User: This site on lumazine-binding protein mixes exposed hydrophobic side chains with charges of both signs. How can an antibody Fv cover the greasy parts while satisfying the charges?

Target: MTPQDTPSTGNIDGLVALAKIYFDAAYAMDADKFATIFDPAALVTRRGDGNSVVVTPVTAWLDVVRSLTSPQDAGGVRADQILSIAITRDMALLKLRLRIPPREVTDLLSCFYLNGRWQIVQKVFAAETLA

Starting Fv: VH: EVQLVQSGAEVKKPGASVKVSCKASGYTFVGGVIYWVRQAPGQGLEWIGEIIPVMDLINFNEKFKSRATLTVDTSTSTAYLELSSLRSEDTAVYYCARRVFNDYWGQGTLVTVSS VL: DIQMTQSPSSLSASVGDRVTITCKASQNIKDKLAWFQQKPGKAPKGLIRSASILESGVPSRFSGSGSGTDFTLTISSLQPEDFATYYCQQRHDFPETFGQGTKVEIK

Predicted structure:
């Protein structure tokens, strides 16, 4: 393994690599793969009923991921998209879209460059039923 | 410890609705698959459906889809099953259950539908 | 719907006996099978998930095996507290159907 002097700020190639891991983990519902790119303190947030907000620790979210049938097992077709990447120093925002039948999910991922790698610290998402 | 405590027994007339509550404790409420199963007297187990709060996802047995509603109230850590247009064949014990690694079950709620 | 057929419907056994219960799915469910124990007047209790994985706190005398369509629950040495009705459940497709149950009675 080649030692690397990681920069104090990450680069776009690292975020593209993170997105690829995210898409692969979602396709397989691979909680261990997700865990490699989420900070343990991360939160998963969605809109609840009315004007409420549902906030879940990533560890609890990963437990549910492990229990679900994956798009891969169901023979689903991938439609993974990186919609935008914005980097400011050691912070980044990723906007992703992917199919997890019967729904399409849009993710807003906030990332920090921590310990030489990009890590997701917040996931905000919405899902829509596919036509 | 994980606990699921259900509301008390109900007696209903045909055509009415019933709403069974399932209050959870001992785990992160939104972090689980909450499912509902019923058992008619002397009979086996019948899966009604599930709700997955963290995913905002509900899946139904098509048999019940037109009459059943599954909801959660995250502020009180409570799941609900509402079943409308009750018939005598809906007489059963209704269970809520939660799974992630282990399955944990509520104590059951007897719903009796009689004229 | 995937039908789950258990055999036998009932059996009588003595403490210490090895008990085998089978469950057959009407189509391939991979390893997406769970086993439950239910005593009269009580809620079911989870025993096995993913065909062969013991749930926490379940005694090691319980084991599960199989994949695809044919599955087995084994109790290696029956104990007095094991007299109950046992159900399999598939978790592959909705609705997540149960078998009809196997009643294990004391001889």
């Amino acid at each position: 393994m080649t030692p690397q002097d990681t920069p104090s700020t990450g680069n776009i190639d690292g975020l593209v690599a993170l997105a690829k891991i995210y898409f692969d983990a979602a396709y397989a519902m691979d909680a261990d793969k997700f865990a490699t790119i989420f900070d343990p303190a991360a939160l998963v947030t969605r809109r609840g009923d009315g004007n409420s907000v549902v906030v879940t620790p990533v560890t609890a979210w990963l437990d549910v991921v492990r229990s679900l049938t994956s798009p891969q097992d169901a023979g689903g077709v991938r439609a993974d998209q990186i919609l935008s990447i914005a980097i400011t120093r050691d912070m980044a925002l990723l906007k992703l879209r992917l199919r997890i039948p019967p729904r399409e999910v849009t993710d807003l991922l906030s990332c920090f460059y921590l310990n030489g790698r990009w890590q997701i610290v917040q996931k905000v998402f919405a899902a829509e039923t596919l036509a | 410890e994980v606990q699921l405590v259900q509301s008390g027994a109900e007696v209903k007339k045909p055509g009415a609705s019933v709403k069974v509550s399932c209050k959870a404790s001992g785990y992160t409420f939104v972090g689980g698959v909450i499912y509902w199963v019923r058992q008619a007297p002397g009979q086996g187990l019948e899966w009604i459906g599930e709700i997955i709060p963290v995913m905002d996802l509900i899946n139904f047995n098509e048999k019940f889809k037109s009459r059943a509603t599954l909801t959660v109230d995250t502020s009180t850590s409570t799941a609900y099953l509402e079943l409308s247009s009750l018939r005598s064949e809906d007489t059963a014990v209704y269970y809520c259950a939660r799974r992630v690694f282990n399955d944990y079950w509520g104590q059951g709620t007897l719903v009796t539908v009689s004229s | 719907d995937i039908q789950m057929t258990q055999s036998p419907s009932s059996l009588s056994a003595s403490v210490g006996d090895r008990v085998t219960i089978t469950c057959k799915a009407s189509q391939n469910i991979k390893d997406k099978l769970a086993w439950f124990q239910q005593k009269p007047g009580k809620a079911p209790k989870g025993l096995i998930r993913s065909a062969s994985i013991l749930e926490s706190g379940v005694p090691s005398r319980f084991s599960g095996s199989g994949s695809g369509t044919d599955f087995t629950l084994t109790i290696s040495s029956l104990q007095p507290e094991d007299f109950a009705t046992y159900y399999c459940q598939q978790r592959h497709d909705f609705p997540e159907t149960f078998g009809q149950g196997t009643k294990v009675e004391i001889k």

Reply: The structures and binding effects here are all computed, so treat them as plausible guesses rather than measurements. HC and LC mark the binder's heavy and light chains, each numbered sequentially. The template is the best design so far.

User: If we swap in HC V to F at position 30 and L to Q at 57, does the binder hold on differently?

Reply: Yes, its predicted hold is far weaker. HC F30 keeps valine's contact with target T56 but loses target V54, perhaps because the ring fits poorly. HC Q57 still lies against target R103 and adds a hydrogen bond. Neither mutation can be blamed alone.

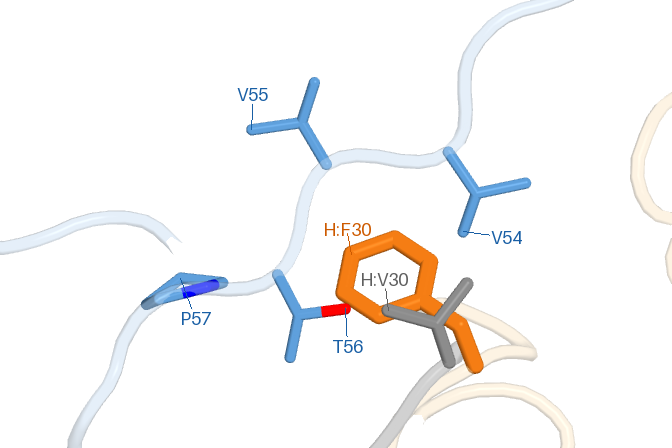
HC V to F at position 30 near target V54 and T56, with the old side chain gray, the new orange and target residues blue. Each close-up shows one of several predicted models, with close polar atoms joined by dashes; some don't hold up in repeat predictions, and the text doesn't count them.

User: Do HC G to N at position 32, L to Y at 57 and V to K at 100 cost us anything?

Reply: Yes, a great deal of predicted binding. HC Y57 extends from target R103 to P102, HC K100 adds a salt bridge to target D63, and HC 32 stays marginal. HC R99 loses its hydrogen bond to target S67, but the contacts hardly explain such a drop.

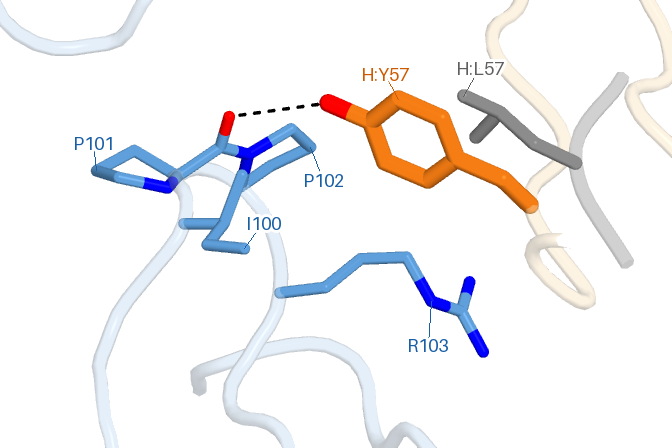
HC L to Y at position 57, beside target P102 and R103.

User: Would I regret ordering HC M to F at position 55 with R to N at 99?

Reply: Probably; modelled binding worsens. HC F55 stays against target W61 and L68, trading V64 for V65. The shorter HC N99 loses arginine's hydrogen bond to the target S67 backbone. Either lost reach or a stiffer ring could be responsible.

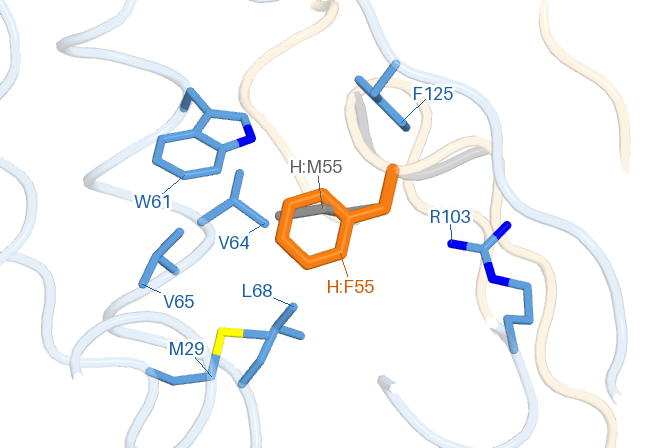
HC M to F at position 55, among target W61, V64, V65 and L68.

User: Following HC T to K at position 28 and D to E at 103, how does the mutant compare?

Reply: It is predicted to bind comparably, so the template stays. HC K28 leaves target A60, and HC 103 has no stable contact either way. New packing elsewhere, including HC V100 against target A60, may offset the losses.

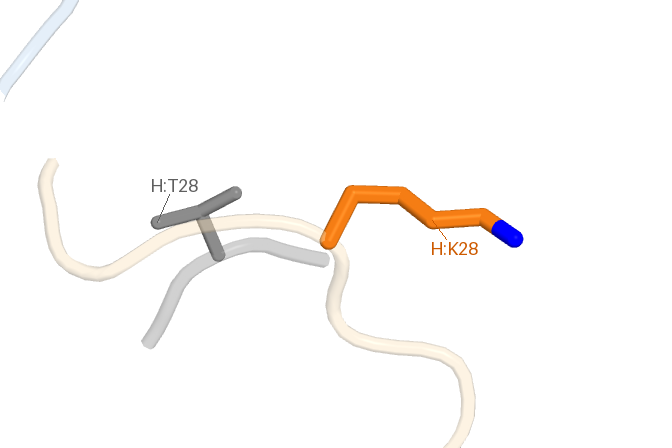
HC T to K at position 28, with the old binder overlaid on the new pose and no target residue close enough to draw.

User: Do HC V to I at position 54 and D to E at 56 improve or worsen binding?

Reply: They worsen predicted binding greatly. In the template, HC V54 touches target T56, W61 and V64, while HC D56 pairs with target R46. The extra carbons might crowd this region, but the mutant cannot be placed reliably.

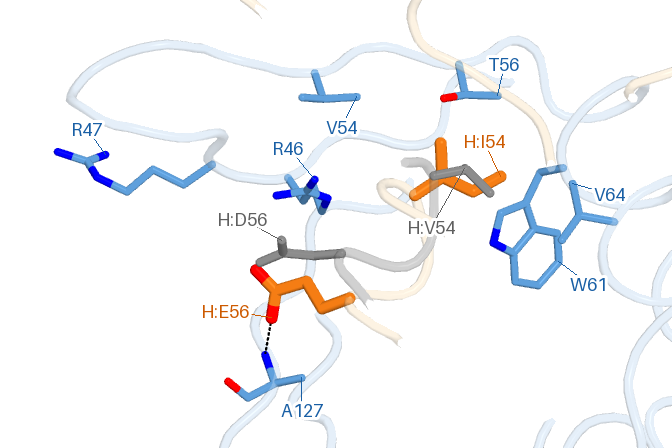
HC V to I at position 54 and D to E at 56, near target R46, W61 and V64.

User: With HC G to D at position 31, V to P at 54 and F to N at 101, does the hold change?

Reply: Yes, it is predicted to hold better, and this becomes the template. HC D31 rests on target A60, which glycine only grazes. HC P54 keeps target T56 and V64 but loses W61, and HC N101 brushes target D63. Proline may steady the loop, though no mutation is isolated.

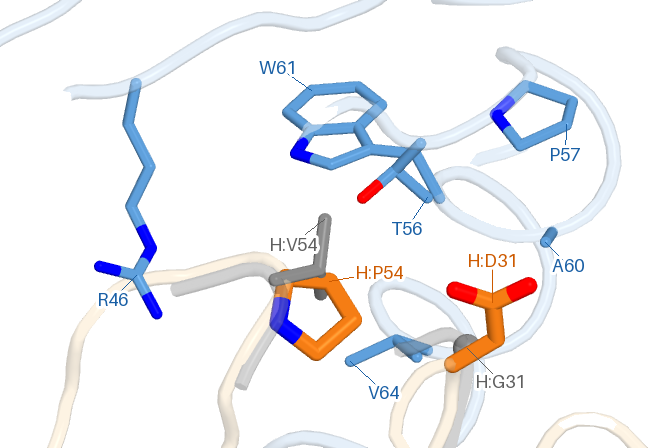
HC V to P at position 54 and G to D at 31, near target T56, A60 and V64.

User: Is there a cost to HC I to L at position 34 and P to V at 54, plus LC H to V at 92?

Reply: No, computed binding holds, and the template stays. HC V54 regains target W61, LC V92 packs against target D73, and HC 34 remains out of contact. HC D31 loses target A60. Proline seems dispensable in this combination.

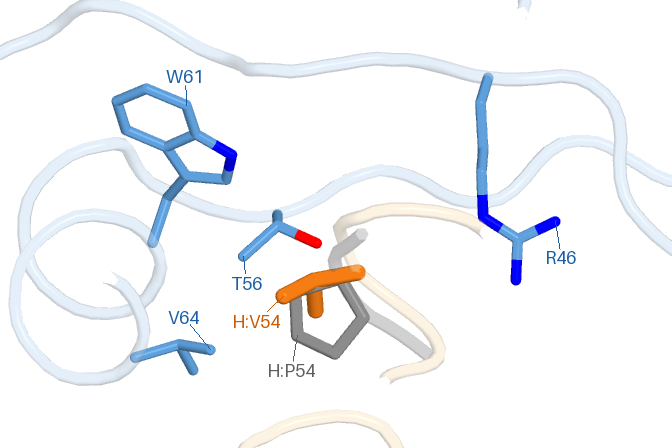
HC P to V at position 54, beside target T56, W61 and V64.

User: Would I regret HC G to A at position 32, P to V at 54 and N to F at 101?

Reply: Probably; predicted binding falls sharply. HC V54 regains target W61 and HC F101 engages target A60 and D63, while HC A32 loses only a faint touch on target V64. These contacts don't explain the fall. The loop may need glycine at HC 32, since the asparagine mutant also fares badly.

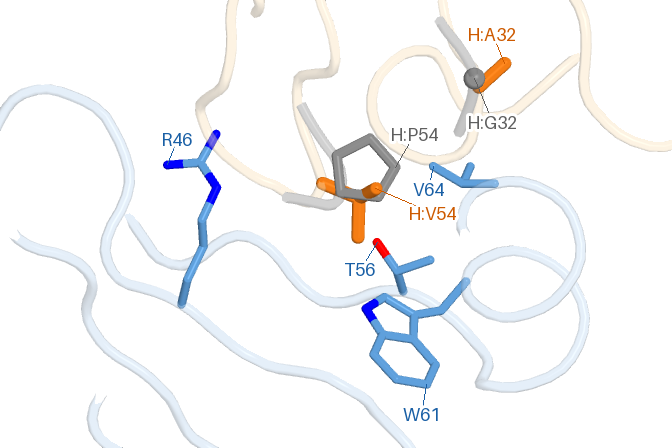
HC P to V at position 54 and G to A at 32, near target W61 and V64.

User: After HC D to E at position 56 and LC K to T at 30, how does binding compare?

Reply: It is predicted to be far worse than the template's. HC E56 keeps aspartate's contacts with target R46 and R103, whereas LC T30 loses lysine's salt bridge to target D73. That loss may matter, as may strain from the longer glutamate.

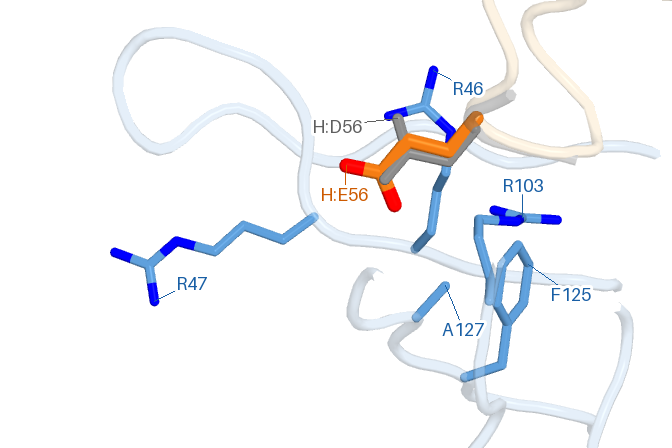
HC D to E at position 56, beside target R46 and R103.

User: Do HC P to D at position 53 and N to G at 101, with LC R to Y at 91, help or hurt?

Reply: They hurt modelled binding badly. HC D53 adds a salt bridge to target R46, but HC G101 leaves target D63 and LC Y91 loses a backbone hydrogen bond to target T69. Removing proline and adding glycine may also loosen the loops.

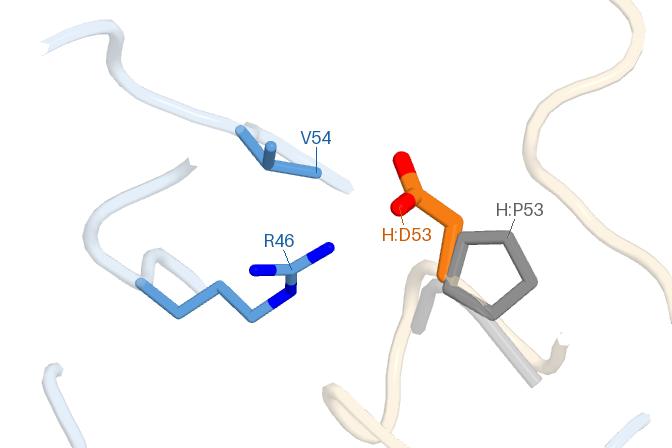
HC P to D at position 53, near target R46 and V54.

User: If we swap in HC D to Q at position 56, HC L to N at 57 and LC H to T at 92, does the grip change?

Reply: Yes, the predicted grip weakens. HC Q56 reaches target F125 and A127 but gives up the salt bridge to R46, a plausible cause. HC N57 stays on target R103, and LC 92 remains peripheral.

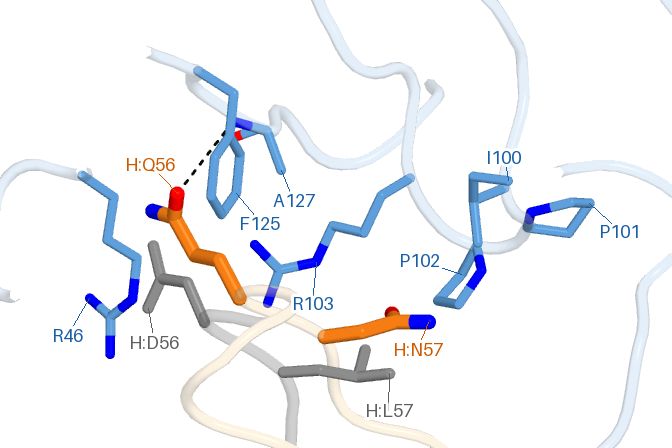
HC D to Q at position 56 and L to N at 57, near target R46, R103 and F125.

User: Do HC V to S at position 33, D to N at 56 and V to I at 100 cost anything?

Reply: Yes, the expected loss is large. HC S33 loses faint contacts, while HC I100 adds target V64. HC N56 replaces the salt bridge to target R46 with a hydrogen bond, suggesting that aspartate's shape without its charge is insufficient, though the other mutations may contribute.

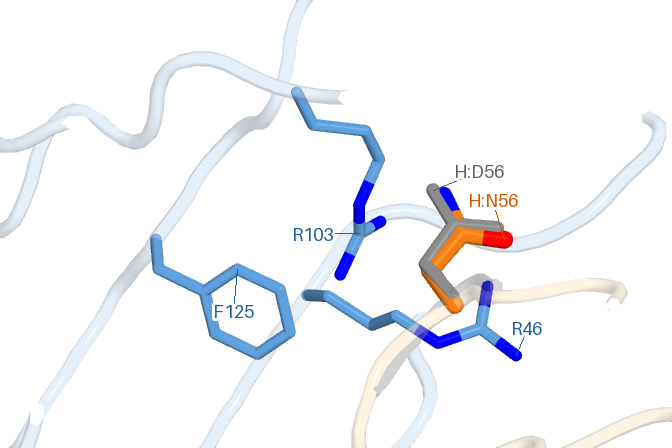
HC D to N at position 56, beside target R46, R103 and F125.

User: Would I regret ordering HC I to V at position 52 and P to I at 53?

Reply: No, predicted binding improves, making this the template. HC V52 settles against target L68, which isoleucine only skims, and HC I53 keeps the backbone hydrogen bond to target R46. HC D31 gains a hydrogen bond to target T56, so the pair may reseat neighbouring loops.

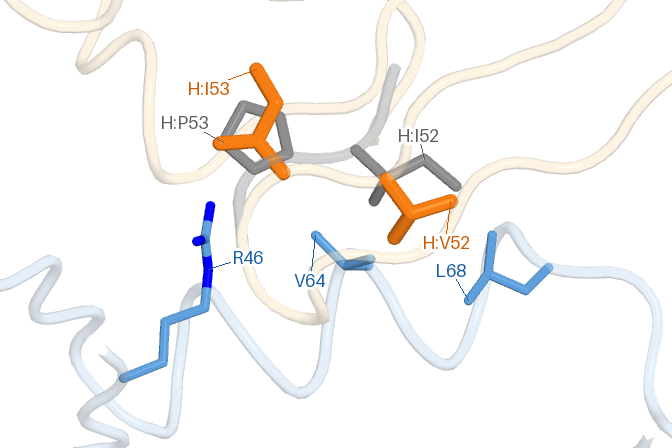
HC I to V at position 52 and P to I at 53, near target R46, V64 and L68.

User: Following LC H to F at position 92 and E to N at 96, how does the mutant compare?

Reply: It is predicted to bind better and becomes the template. LC F92 keeps histidine's contact with target D73 and adds packing and a backbone hydrogen bond to T69. LC N96 loses glutamate's bond to target T69, while HC R99 and LC K32 gain bonds to target S67 and R66, respectively. A closer fit along this stretch may explain the gain.

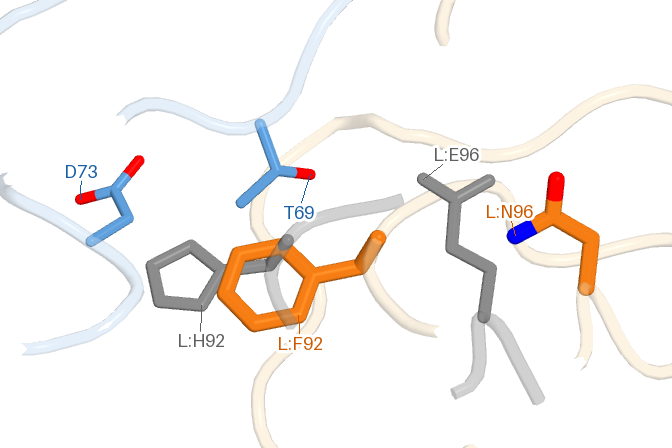
LC H to F at position 92 and E to N at 96, near target T69 and D73.

User: Do HC D to W at position 56 and LC K to Y at 30 improve or worsen binding?

Reply: They worsen predicted binding. HC W56 lies against target R46, G48 and D49, and LC Y30 against target D73, but both salt bridges and a backbone bond to target R103 vanish. Aromatic packing apparently doesn't repay those losses.

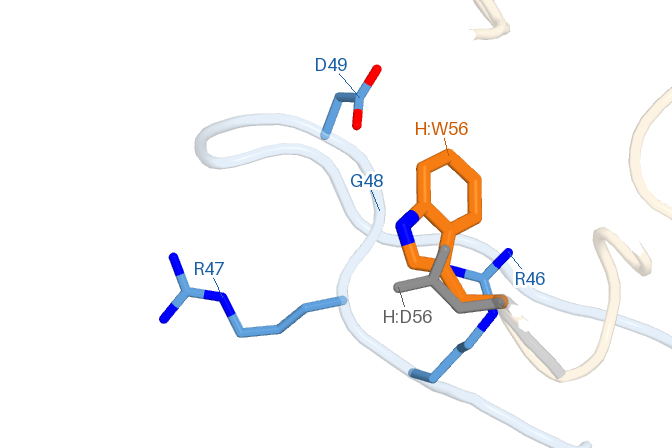
HC D to W at position 56, beside target R46, G48 and D49.

User: Which design comes out best?

Reply: The current template, predicted to bind far better than the start. It carries HC D31, V52, I53, P54 and N101, with LC F92 and N96.

Its sequence: VH: EVQLVQSGAEVKKPGASVKVSCKASGYTFVDGVIYWVRQAPGQGLEWIGEIVIPMDLINFNEKFKSRATLTVDTSTSTAYLELSSLRSEDTAVYYCARRVNNDYWGQGTLVTVSS VL: DIQMTQSPSSLSASVGDRVTITCKASQNIKDKLAWFQQKPGKAPKGLIRSASILESGVPSRFSGSGSGTDFTLTISSLQPEDFATYYCQQRFDFPNTFGQGTKVEIK

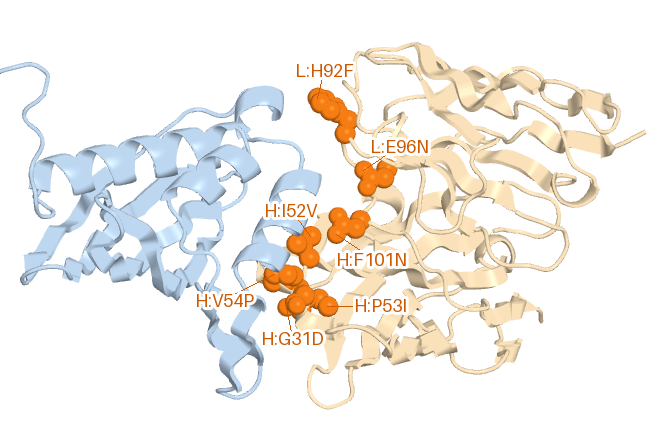
The final complex, with the target pale blue, the binder pale orange and mutated side chains as orange spheres.

User: What does this target want from a binder?

Reply: The predictions favor a flexible hydrophobic side chain, HC M55, against target W61, V64, V65 and L68. Two charge pairs accompany it: the short acid HC D56 with target R46, and the basic LC K30 with target D73. They also favor compact nonpolar residues at HC 54 and 100, an aromatic LC 92 by target T69, and a long hydrogen bond donor at HC 99 for target S67.

Because the mutations come in groups, these preferences are inferences. The predictions argue against lengthening or neutralizing HC D56, removing the charge of LC K30, or replacing HC G32, even when the mutant gains contacts elsewhere.